Substitutions in an antibody Fv against a Bacillales general stress protein

The target was a general stress protein from Bacillales: MVQGVKETQLQEKIVKALSGNPVCSFATIEGNKPKVRYMALFNDNLTIYLATNKKTHKVEELQKNPHVHILTGFDGKPSSVILQVEGTAKISQNESLKEKLWQDDFKQYFEGKQDPNYVIIEVTPSQIEYMNGEGQPEVWQG

The starting Fv, numbered sequentially along each chain, was: VH: QVQLVQSGAEVKKPGASVKVSCKAFGYTFTEGAIHWVRQAPGQGLEWVGWIRPSDGKTNYAQKFQGRVTMTRDTSISTAYMELSRLRSDDTAVYYCARPELFLGAFGIWGQGTMVTVSS VL: DIQMTQSPSSVSASVGDRVTIACRASESIGRKLNWYQQRPGKAPQLLIYAAKVLASGVPSRFSGSGSGTDFTLTINSLQPEDFATYYCQQSYKFPYTFGGGTKLEIK

Co-folded model of the target and the binder:
Amino acid sequence: MVQGVKETQLQEKIVKALSGNPVCSFATIEGNKPKVRYMALFNDNLTIYLATNKKTHKVEELQKNPHVHILTGFDGKPSSVILQVEGTAKISQNESLKEKLWQDDFKQYFEGKQDPNYVIIEVTPSQIEYMNGEGQPEVWQG
Amino acid sequence: QVQLVQSGAEVKKPGASVKVSCKAFGYTFTEGAIHWVRQAPGQGLEWVGWIRPSDGKTNYAQKFQGRVTMTRDTSISTAYMELSRLRSDDTAVYYCARPELFLGAFGIWGQGTMVTVSS
Amino acid sequence: DIQMTQSPSSVSASVGDRVTIACRASESIGRKLNWYQQRPGKAPQLLIYAAKVLASGVPSRFSGSGSGTDFTLTINSLQPEDFATYYCQQSYKFPYTFGGGTKLEIK
């Protein structure tokens, strides 16, 4: 009972933080070495979506090793809500998802929302660490 | 490393045309648009438009429609901006720039090309 | 077109001061607001994107805030190297548009 209430409250805080942070650091594994880049972040509840081009090295590496890490939330203030997301990624060409996430300024990158090079990285979290600078980190487990 | 290198300064008379080049290094040229932004002396930044190198599609600010032509040569990873029927108020530094992360934030800029239009 | 109004157009301040620059969009742009620093004779450099995210290598004394139509750039504890002109820019829709700039002069 008490654990379930705390877990629900933590999930709500995490979703709020994800929705409030439009950019993340996204880490992938390339030949046993980490690689990191900034990416635009979209979420639906706890699921994280990152738009990208199918032909990038990060997409190639995710097909070999799906383990990822996401850091987001830092805004230069001591009270920043910071999320550390551990999870796995898959590459999606789902047309409904691509349409949902499409923005008209993506036309500088792709021919349209049906462009086969326009793909979505779908990240399923296995663990999320929530830190706000006012207390101990809280950990959500998937 | 990702870099944009532009052609050298140009001096032109009113009514002429100028063509500025922007060569890309360190990334796959066809992955996203090259944007052009200009700045008249002592003034602010003004977006001119973009070209998508994969298929040559362009998008121009209305102010430049009919006078600007953007092209590219993918074999040498180079974008071009041509401005015709030059006037003295086209005197400016012309920058090419690449946005980052699907956010439209210009993280990589060329060094700029000064175009001077004078009688 | 989305018009970006920046204020003040110039400001004089001393080393160690806190400086705040405002940027207002003519319609909601969400958080698609970017800030640039431009030193004399140089290309602009990305300072902040997505309203509040510091670009790589930008000191933590810079911060951004806002969403919708009203945005601010704040420099805490101003340093001599912060002498520059600052521009906001919306990336919500084309044409991308810039604010008029704020020239920061160090006393």
């Amino acid at each position: 009972m008490v654990q379930g209430v705390k877990e629900t409250q933590l999930q709500e805080k995490i979703v709020k933080a994800l929705s409030g942070n439009p950019v993340c650091s996204f880490a992938t594994i390339e030949g046993n070495k980490p690689k990191v880049r900034y990416m635009a972040l979209f979420n639906d509840n706890l699921t994280i979506y990152l738009a990208t081009n199918k032909k990038t090295h990060k997409v190639e590496e995710l097909q070999k090793n799906p383990h990822v890490h996401i850091l987001t939330g830092f805004d230069g203030k001591p009270s920043s809500v910071i999320l550390q997301v551990e999870g796995t990624a898959k590459i999606s060409q789902n047309e409904s998802l691509k349409e949902k996430l499409w923005q008209d300024d993506f036309k500088q990158y792709f021919e349209g929302k049906q462009d086969p090079n326009y793909v979505i990285i779908e990240v399923t979290p296995s663990q999320i660490e929530y830190m706000n600078g006012e207390g101990q980190p809280e950990v959500w487990q998937g | 490393q990702v870099q944009l290198v532009q052609s050298g300064a140009e001096v032109k008379k009113p009514g002429a045309s100028v063509k500025v080049s922007c060569k890309a290094f360190g990334y796959t040229f066809t992955e996203g648009a090259i944007h052009w932004v200009r700045q008249a002396p002592g003034q602010g930044l003004e977006w001119v438009g973009w070209i998508r190198p994969s298929d040559g599609k362009t998008n121009y600010a209305q102010k430049f429609q009919g006078r600007v032509t953007m092209t590219r040569d993918t074999s040498i990873s180079t974008a071009y901006m041509e401005l015709s029927r030059l006037r003295s108020d086209d005197t400016a530094v012309y920058y090419c720039a690449r946005p980052e992360l699907f956010l439209g934030a210009f993280g990589i800029w060329g060094q700029g090309t000064m175009v001077t239009v004078s009688s | 077109d989305i018009q970006m109004t920046q204020s003040p157009s110039s400001v004089s301040a001393s080393v160690g001061d806190r400086v705040t620059i405002a940027c207002r969009a003519s319609e909601s742009i969400g958080r698609k607001l970017n800030w640039y620093q431009q030193r004399p004779g140089k290309a602009p450099q990305l300072l902040i994107y997505a309203a509040k995210v510091l670009a790589s290598g930008v000191p933590s004394r810079f911060s951004g805030s806002g969403s919708g139509t009203d945005f601010t750039l704040t420099i805490n504890s101003l340093q001599p190297e912060d002498f520059a002109t600052y521009y906001c820019q919306q990336s919500y829709k084309f044409p991308y548009t810039f604010g008029g700039g704020t020239k920061l002069e160090i006393k």

All structures and outcomes were computed, and none was confirmed by experiment.

In silico, the VL F94N variant's affinity was on par with that of the starting design, which remained the parent. In CDR-L3, Phe94 had rested against target Asp105, Lys107 and Gln108, whereas asparagine only grazed the first two. The ring's contacts therefore seemed dispensable in this background.

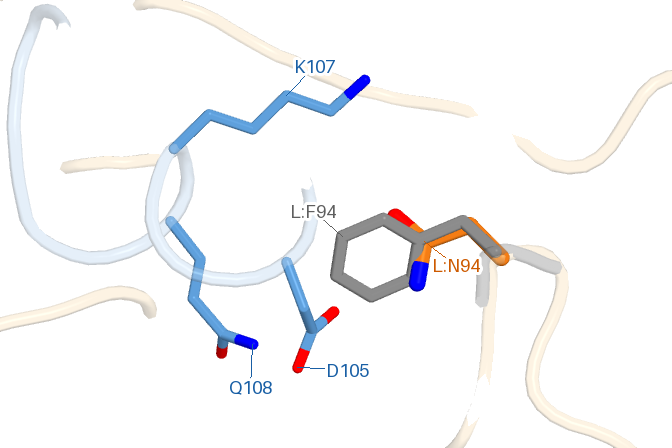
VL F94N beside target Asp105, Lys107 and Gln108, with the old side chain gray, the new one orange and target residues blue. Here and below, any dashes link polar atoms that lie close in one sampled model; the text counts only contacts that most of the models share.

The variant combining VH R52Y/L101E with VL Y49G showed poorer predicted binding. In CDR-H2, Arg52 had hydrogen-bonded to the target backbone at Lys107 and Phe110. Tyrosine bonded to target Asn53 instead, and VH Lys57 took over the backbone sites. VH Glu101 formed a salt bridge with target Lys58, while VL Gly49 lost the tyrosine's packing against target Val23. The new polar contacts apparently did not cover the losses, though no single substitution could be blamed.

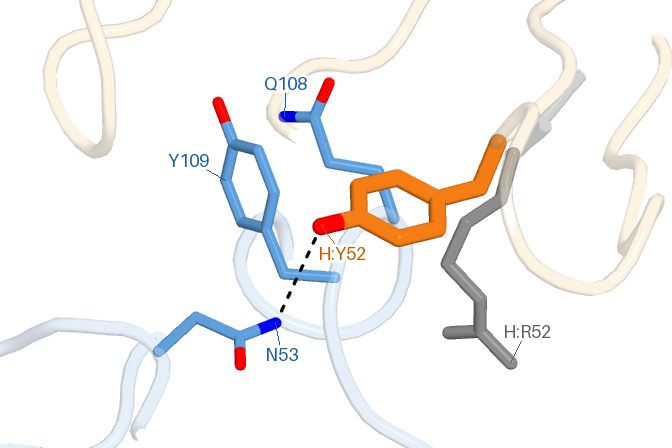
VH R52Y with target Asn53, Gln108 and Tyr109, the old binder overlaid on the new pose.

The predicted consequence of VH L101W was preserved binding, and the parent was kept. The CDR-H3 leucine had only skimmed target Tyr38, Met39 and Ala40. Tryptophan lay against target Asn53 and Tyr109, while VH Arg52 lost its packing with target Glu111. There seemed to be room for a large ring, but no net reward.

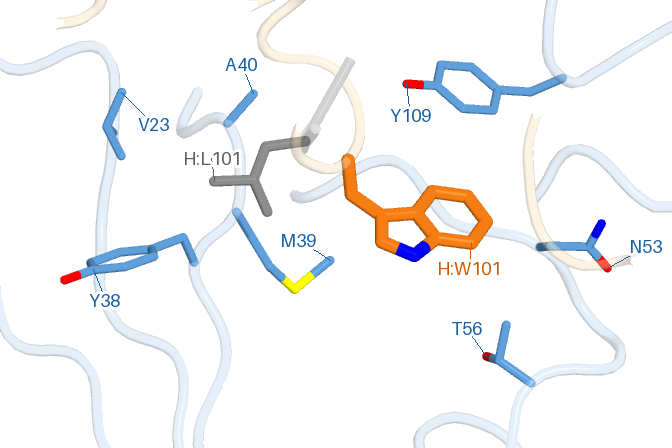
VH L101W among target residues including Tyr38, Ala40, Asn53 and Tyr109.

With VH W50I, the computed affinity fell sharply. The CDR-H2 tryptophan had covered target Lys107 and Gln108, but isoleucine reached only Gln108. Target Glu111 also traded its packing with VH Arg52 for a salt bridge with VH Lys57. A broad, flat indole probably supported the two long target side chains in a way that a small branched group could not.

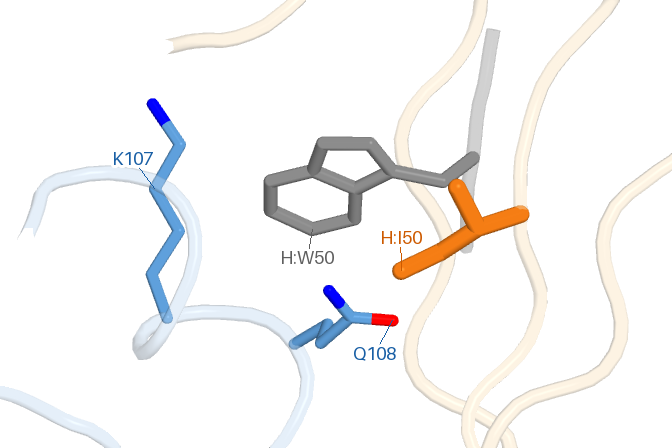
VH W50I with target Lys107 and Gln108.

The binding prediction for VH E31V with VL K52I/F94S was essentially no change, so the parent stayed. In CDR-H1, Val31 kept the glutamate's contact with target Thr56 and added Asn53. In CDR-L2, Ile52 loosened the lysine's contact with target Asp75, and VL Ser94 had no lasting partner. Elsewhere, VH Pro99 gained packing with target Tyr109, and VL Tyr96 lost its hydrogen bond to target Gln108. Small gains and losses may have cancelled.

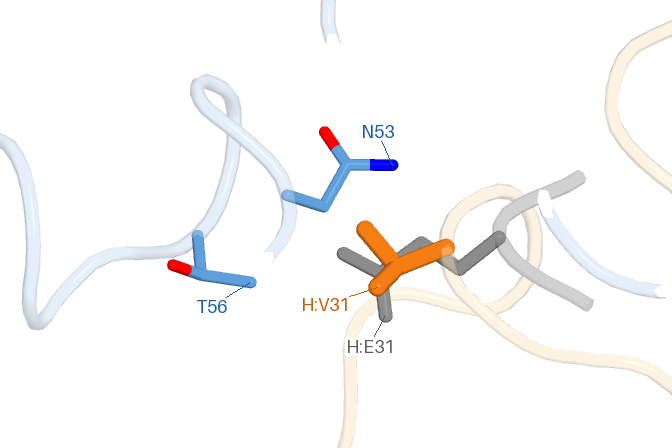
VH E31V with target Asn53 and Thr56.

The VH A105G substitution enhanced predicted affinity, and this variant became the parent. Neither residue at this CDR-H3 position made a stable contact with the target, and VH Phe102 lost its packing with target Ala51, so the contacts did not explain the gain. Glycine permits backbone angles that alanine disfavors and may have eased the loop's fit.

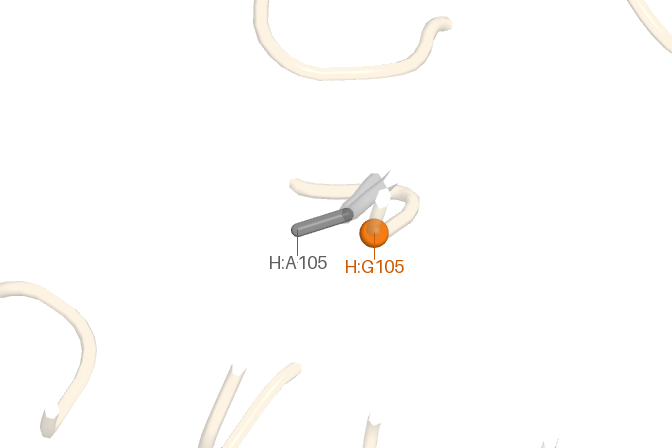
VH A105G, with no target residue near enough to be drawn.

In silico, the VL K52Y variant's affinity declined relative to the new parent. There, VL Lys52 hydrogen-bonded to target Asn21 and the backbone of target Gly20. Tyrosine kept the backbone bond and leaned on target Pro22, but gave up Asn21. A flexible amine may have suited this target loop better than a rigid phenol.

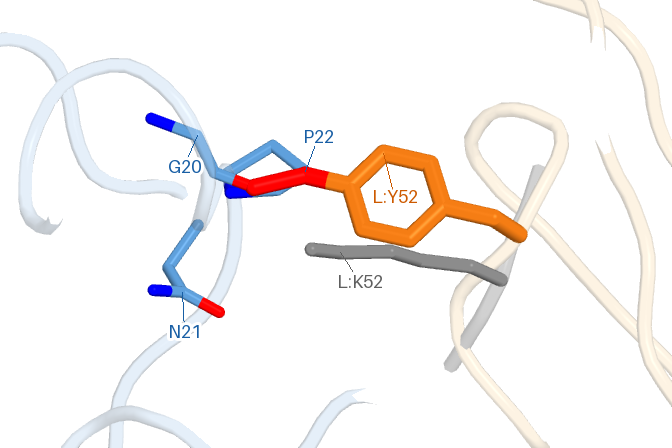
VL K52Y with target Gly20, Asn21 and Pro22.

The VL R31F variant showed better predicted binding and was carried forward. The CDR-L1 arginine had lain against target Gly20 and Pro22 and hydrogen-bonded to the Gly20 backbone. Phenylalanine kept the packing without the bond, and VL Lys52 gained packing with target Asn21. Glycine and proline offer good surfaces for an aromatic ring, which plausibly covered them without the cost of stripping water from a charge.

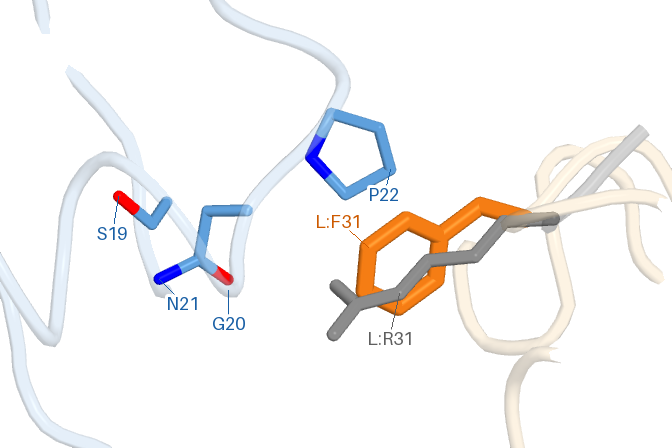
VL R31F with target Ser19, Gly20, Asn21 and Pro22.

The modelled consequence of VL S91R was weakened binding. The CDR-L3 serine had scarcely reached target Asp105, whereas arginine formed a salt bridge with it. VL Tyr96 also gained a hydrogen bond to that aspartate, and packing appeared between VH Phe102 and target Ala51 and between VL Lys32 and target Gln103. These additions did not explain the decline. Crowding, or a second positive charge at an aspartate already paired with VL Lys32, may have outweighed them.

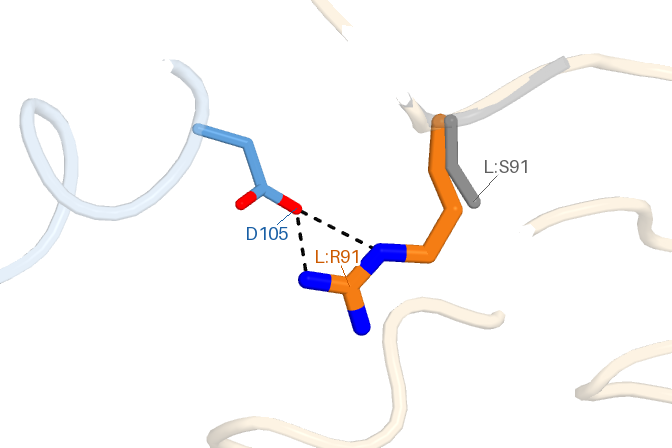
VL S91R with target Asp105.

With VL Y92S, the expected affinity stayed about where it was, and the parent was retained. Both side chains merely brushed target Asp104 and Asp105, suggesting that this CDR-L3 ring had contributed little.

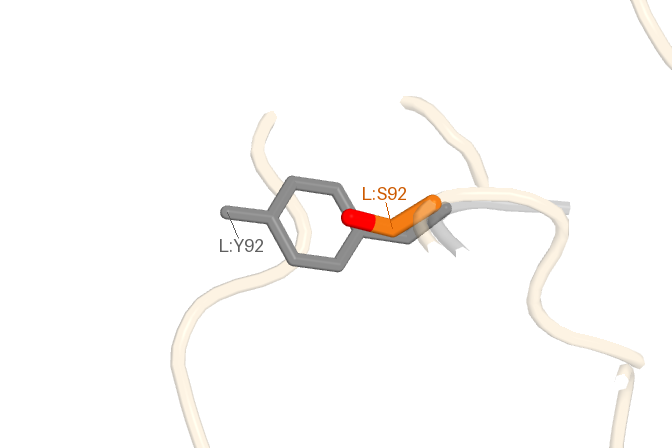
VL Y92S, with no target residue close enough to be shown.

The binding prediction for VH R52W was a large loss. Tryptophan kept the packing with target Tyr109 and extended it to Phe110 and Glu111, but the arginine's hydrogen bonds to the target backbone at Lys107 and Phe110 disappeared. Carbonyls near the end of a helix often need donors, and arginine offers several. This lone substitution suggested that extra packing could not replace them.

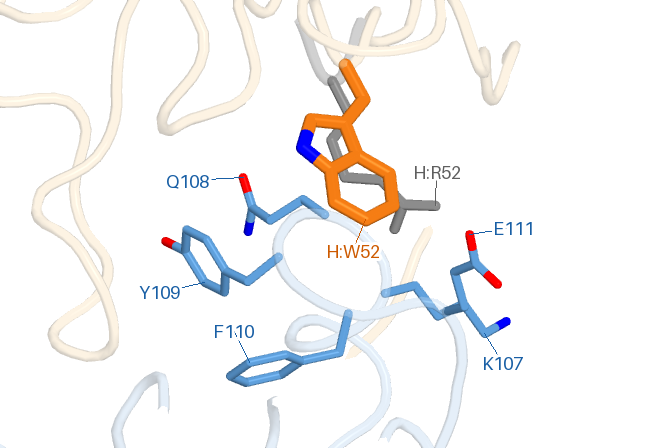
VH R52W with target Lys107 through Glu111.

Together, the VH R52M/F102H and VL Y49W substitutions greatly reduced predicted affinity. VH Met52 could not donate the backbone hydrogen bonds. In CDR-H3, Phe102 had nestled among target Thr52, Phe106, Tyr109 and Phe110, whereas the smaller, more polar histidine held only Tyr109. In the VL framework, Trp49 kept target Val23 and added Tyr38, but VH Leu103 lost contact with that valine. Both VH substitutions were plausible causes, with their shares unresolved.

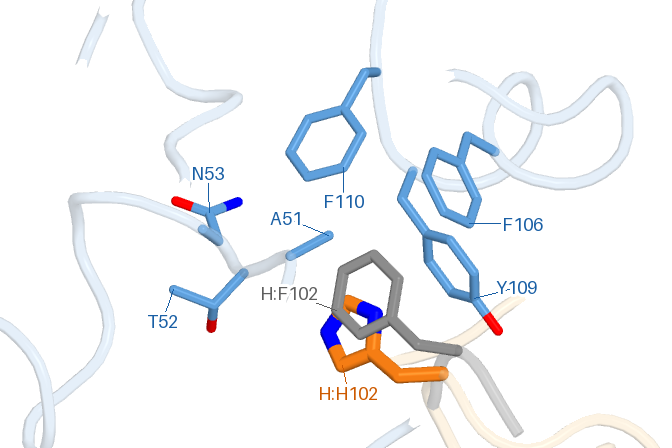
VH F102H among target residues including Thr52, Phe106, Tyr109 and Phe110.

In silico, the VL K32S/Y92R/K93N variant's affinity improved over the parent, which it replaced. Ser32 in CDR-L1 gave up the lysine's hydrogen bond to target Gln103 and salt bridge with target Asp105. VL Arg92 settled against that glutamine and made a main-chain hydrogen bond with the aspartate's backbone. VL Asn93 touched target Asp104 as lysine had, and VL Lys52 lost its contacts with target Asn21. A closer seating of CDR-L3 may have repaid the lost salt bridge, but the credit belonged to the set.

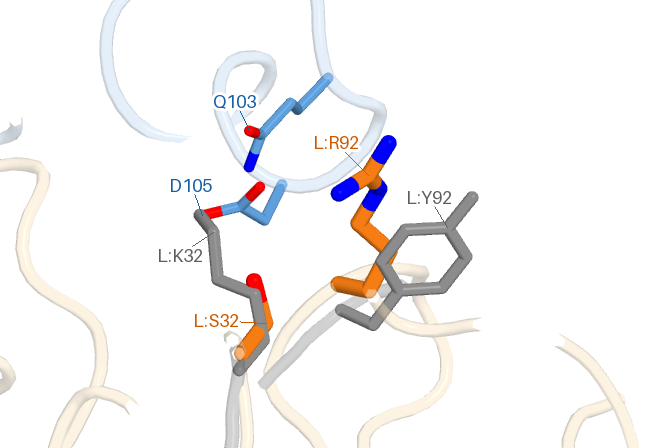
VL K32S/Y92R with target Gln103 and Asp105.

The VL S91G/F94L/Y96E variant showed poorer predicted binding. VL Gly91 remained marginal to the interface. VL Leu94 kept the contacts with target Asp104 but exchanged Asp105 and Gln108 for Lys107. VL Tyr96 had rested on target Asp105 and hydrogen-bonded to Gln108, whereas glutamate lost both interactions and put a negative charge beside the aspartate. Since position 94 had tolerated earlier changes, Y96E was a likely, though unisolated, cause.

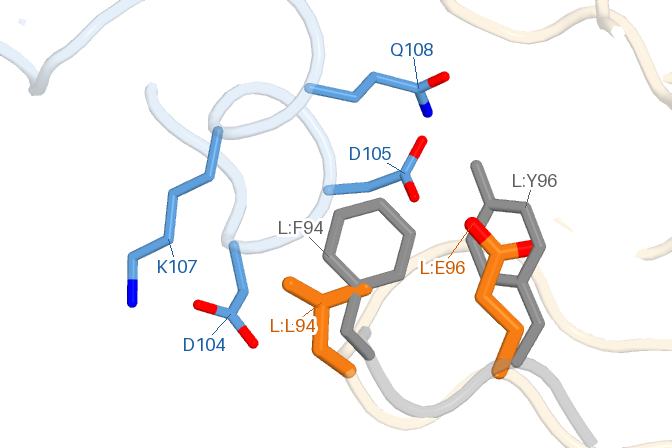
VL F94L/Y96E with target Asp104, Asp105, Lys107 and Gln108.

The computed consequence of VH R52H/P99K/F102Y was weakened binding. VH His52 lost both bonds to the target backbone, although VH Lys57 picked up the one at Lys107. In CDR-H3, Lys99 replaced a barely engaged proline and formed a salt bridge with target Asp105. VH Tyr102 retained only target Tyr109, perhaps because its hydroxyl fitted poorly in the largely nonpolar pocket. The new charge pair apparently failed to compensate.

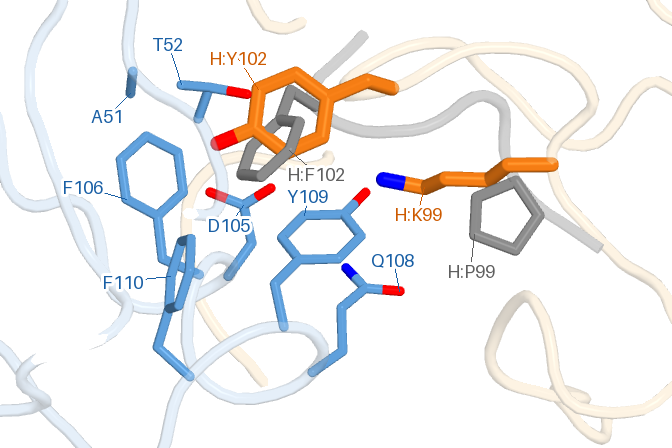
VH P99K/F102Y with target residues including Thr52, Asp105, Phe106, Tyr109 and Phe110.

With VH R52Y and VL V53I/Y96F, the predicted affinity fell steeply. VH Tyr52 lost the backbone bonds and only grazed target Gln108. In CDR-L2, Ile53 sat more loosely against target Val23 than valine had. VL Phe96 still rested on target Asp105 but had no hydroxyl to bond with Gln108. Losing polar anchors from both chains probably drove the decline.

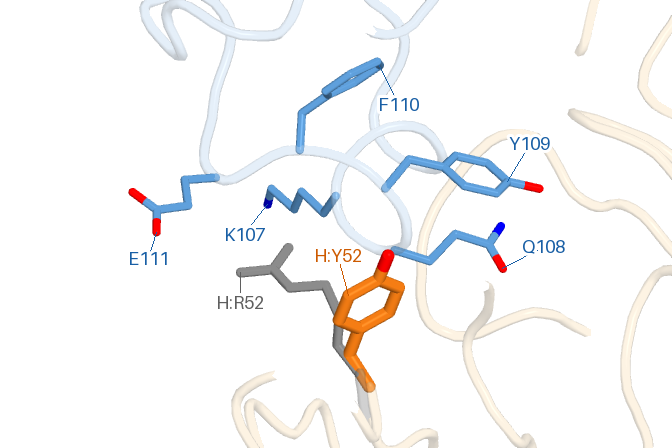
VH R52Y with target Lys107 through Glu111.

The best design overall carried VH A105G and VL R31F/K32S/Y92R/K93N. It was predicted to bind far better than the start, with a confidently modelled interface. Its sequence was: VH: QVQLVQSGAEVKKPGASVKVSCKAFGYTFTEGAIHWVRQAPGQGLEWVGWIRPSDGKTNYAQKFQGRVTMTRDTSISTAYMELSRLRSDDTAVYYCARPELFLGGFGIWGQGTMVTVSS VL: DIQMTQSPSSVSASVGDRVTIACRASESIGFSLNWYQQRPGKAPQLLIYAAKVLASGVPSRFSGSGSGTDFTLTINSLQPEDFATYYCQQSRNFPYTFGGGTKLEIK

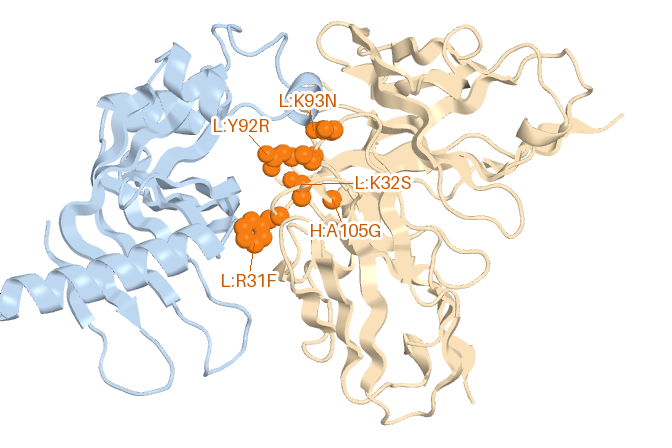
The whole final complex, with the target pale blue, the binder pale orange and side chains that differ from the start as orange spheres.

The predictions favored a binder that gripped the target from Gln103 to Phe110. The clearest needs were arginine at VH 52, donating hydrogen bonds to the target backbone, and the broad ring of VH Trp50 across target Lys107 and Gln108. Combined variants also pointed to a nonpolar phenyl ring at VH 102 and a hydroxyl-bearing tyrosine at VL 96, which shared target Gln108 with the untested VH His35. At target Gly20 to Pro22, phenylalanine was preferred to arginine at VL 31, and lysine to tyrosine at VL 52. Glycine at VH 105 and the VL set of Ser32, Arg92 and Asn93 were also favored, while VL 94 accepted smaller residues and VH 101 a larger one in the starting background. The predictions argued against replacing VH Arg52 or shrinking VH Trp50 and, less directly, against a polar ring at VH 102 or an acid beside target Asp105. They also gave no reason to pursue salt bridges for their own sake, since every variant that gained one was predicted to bind worse.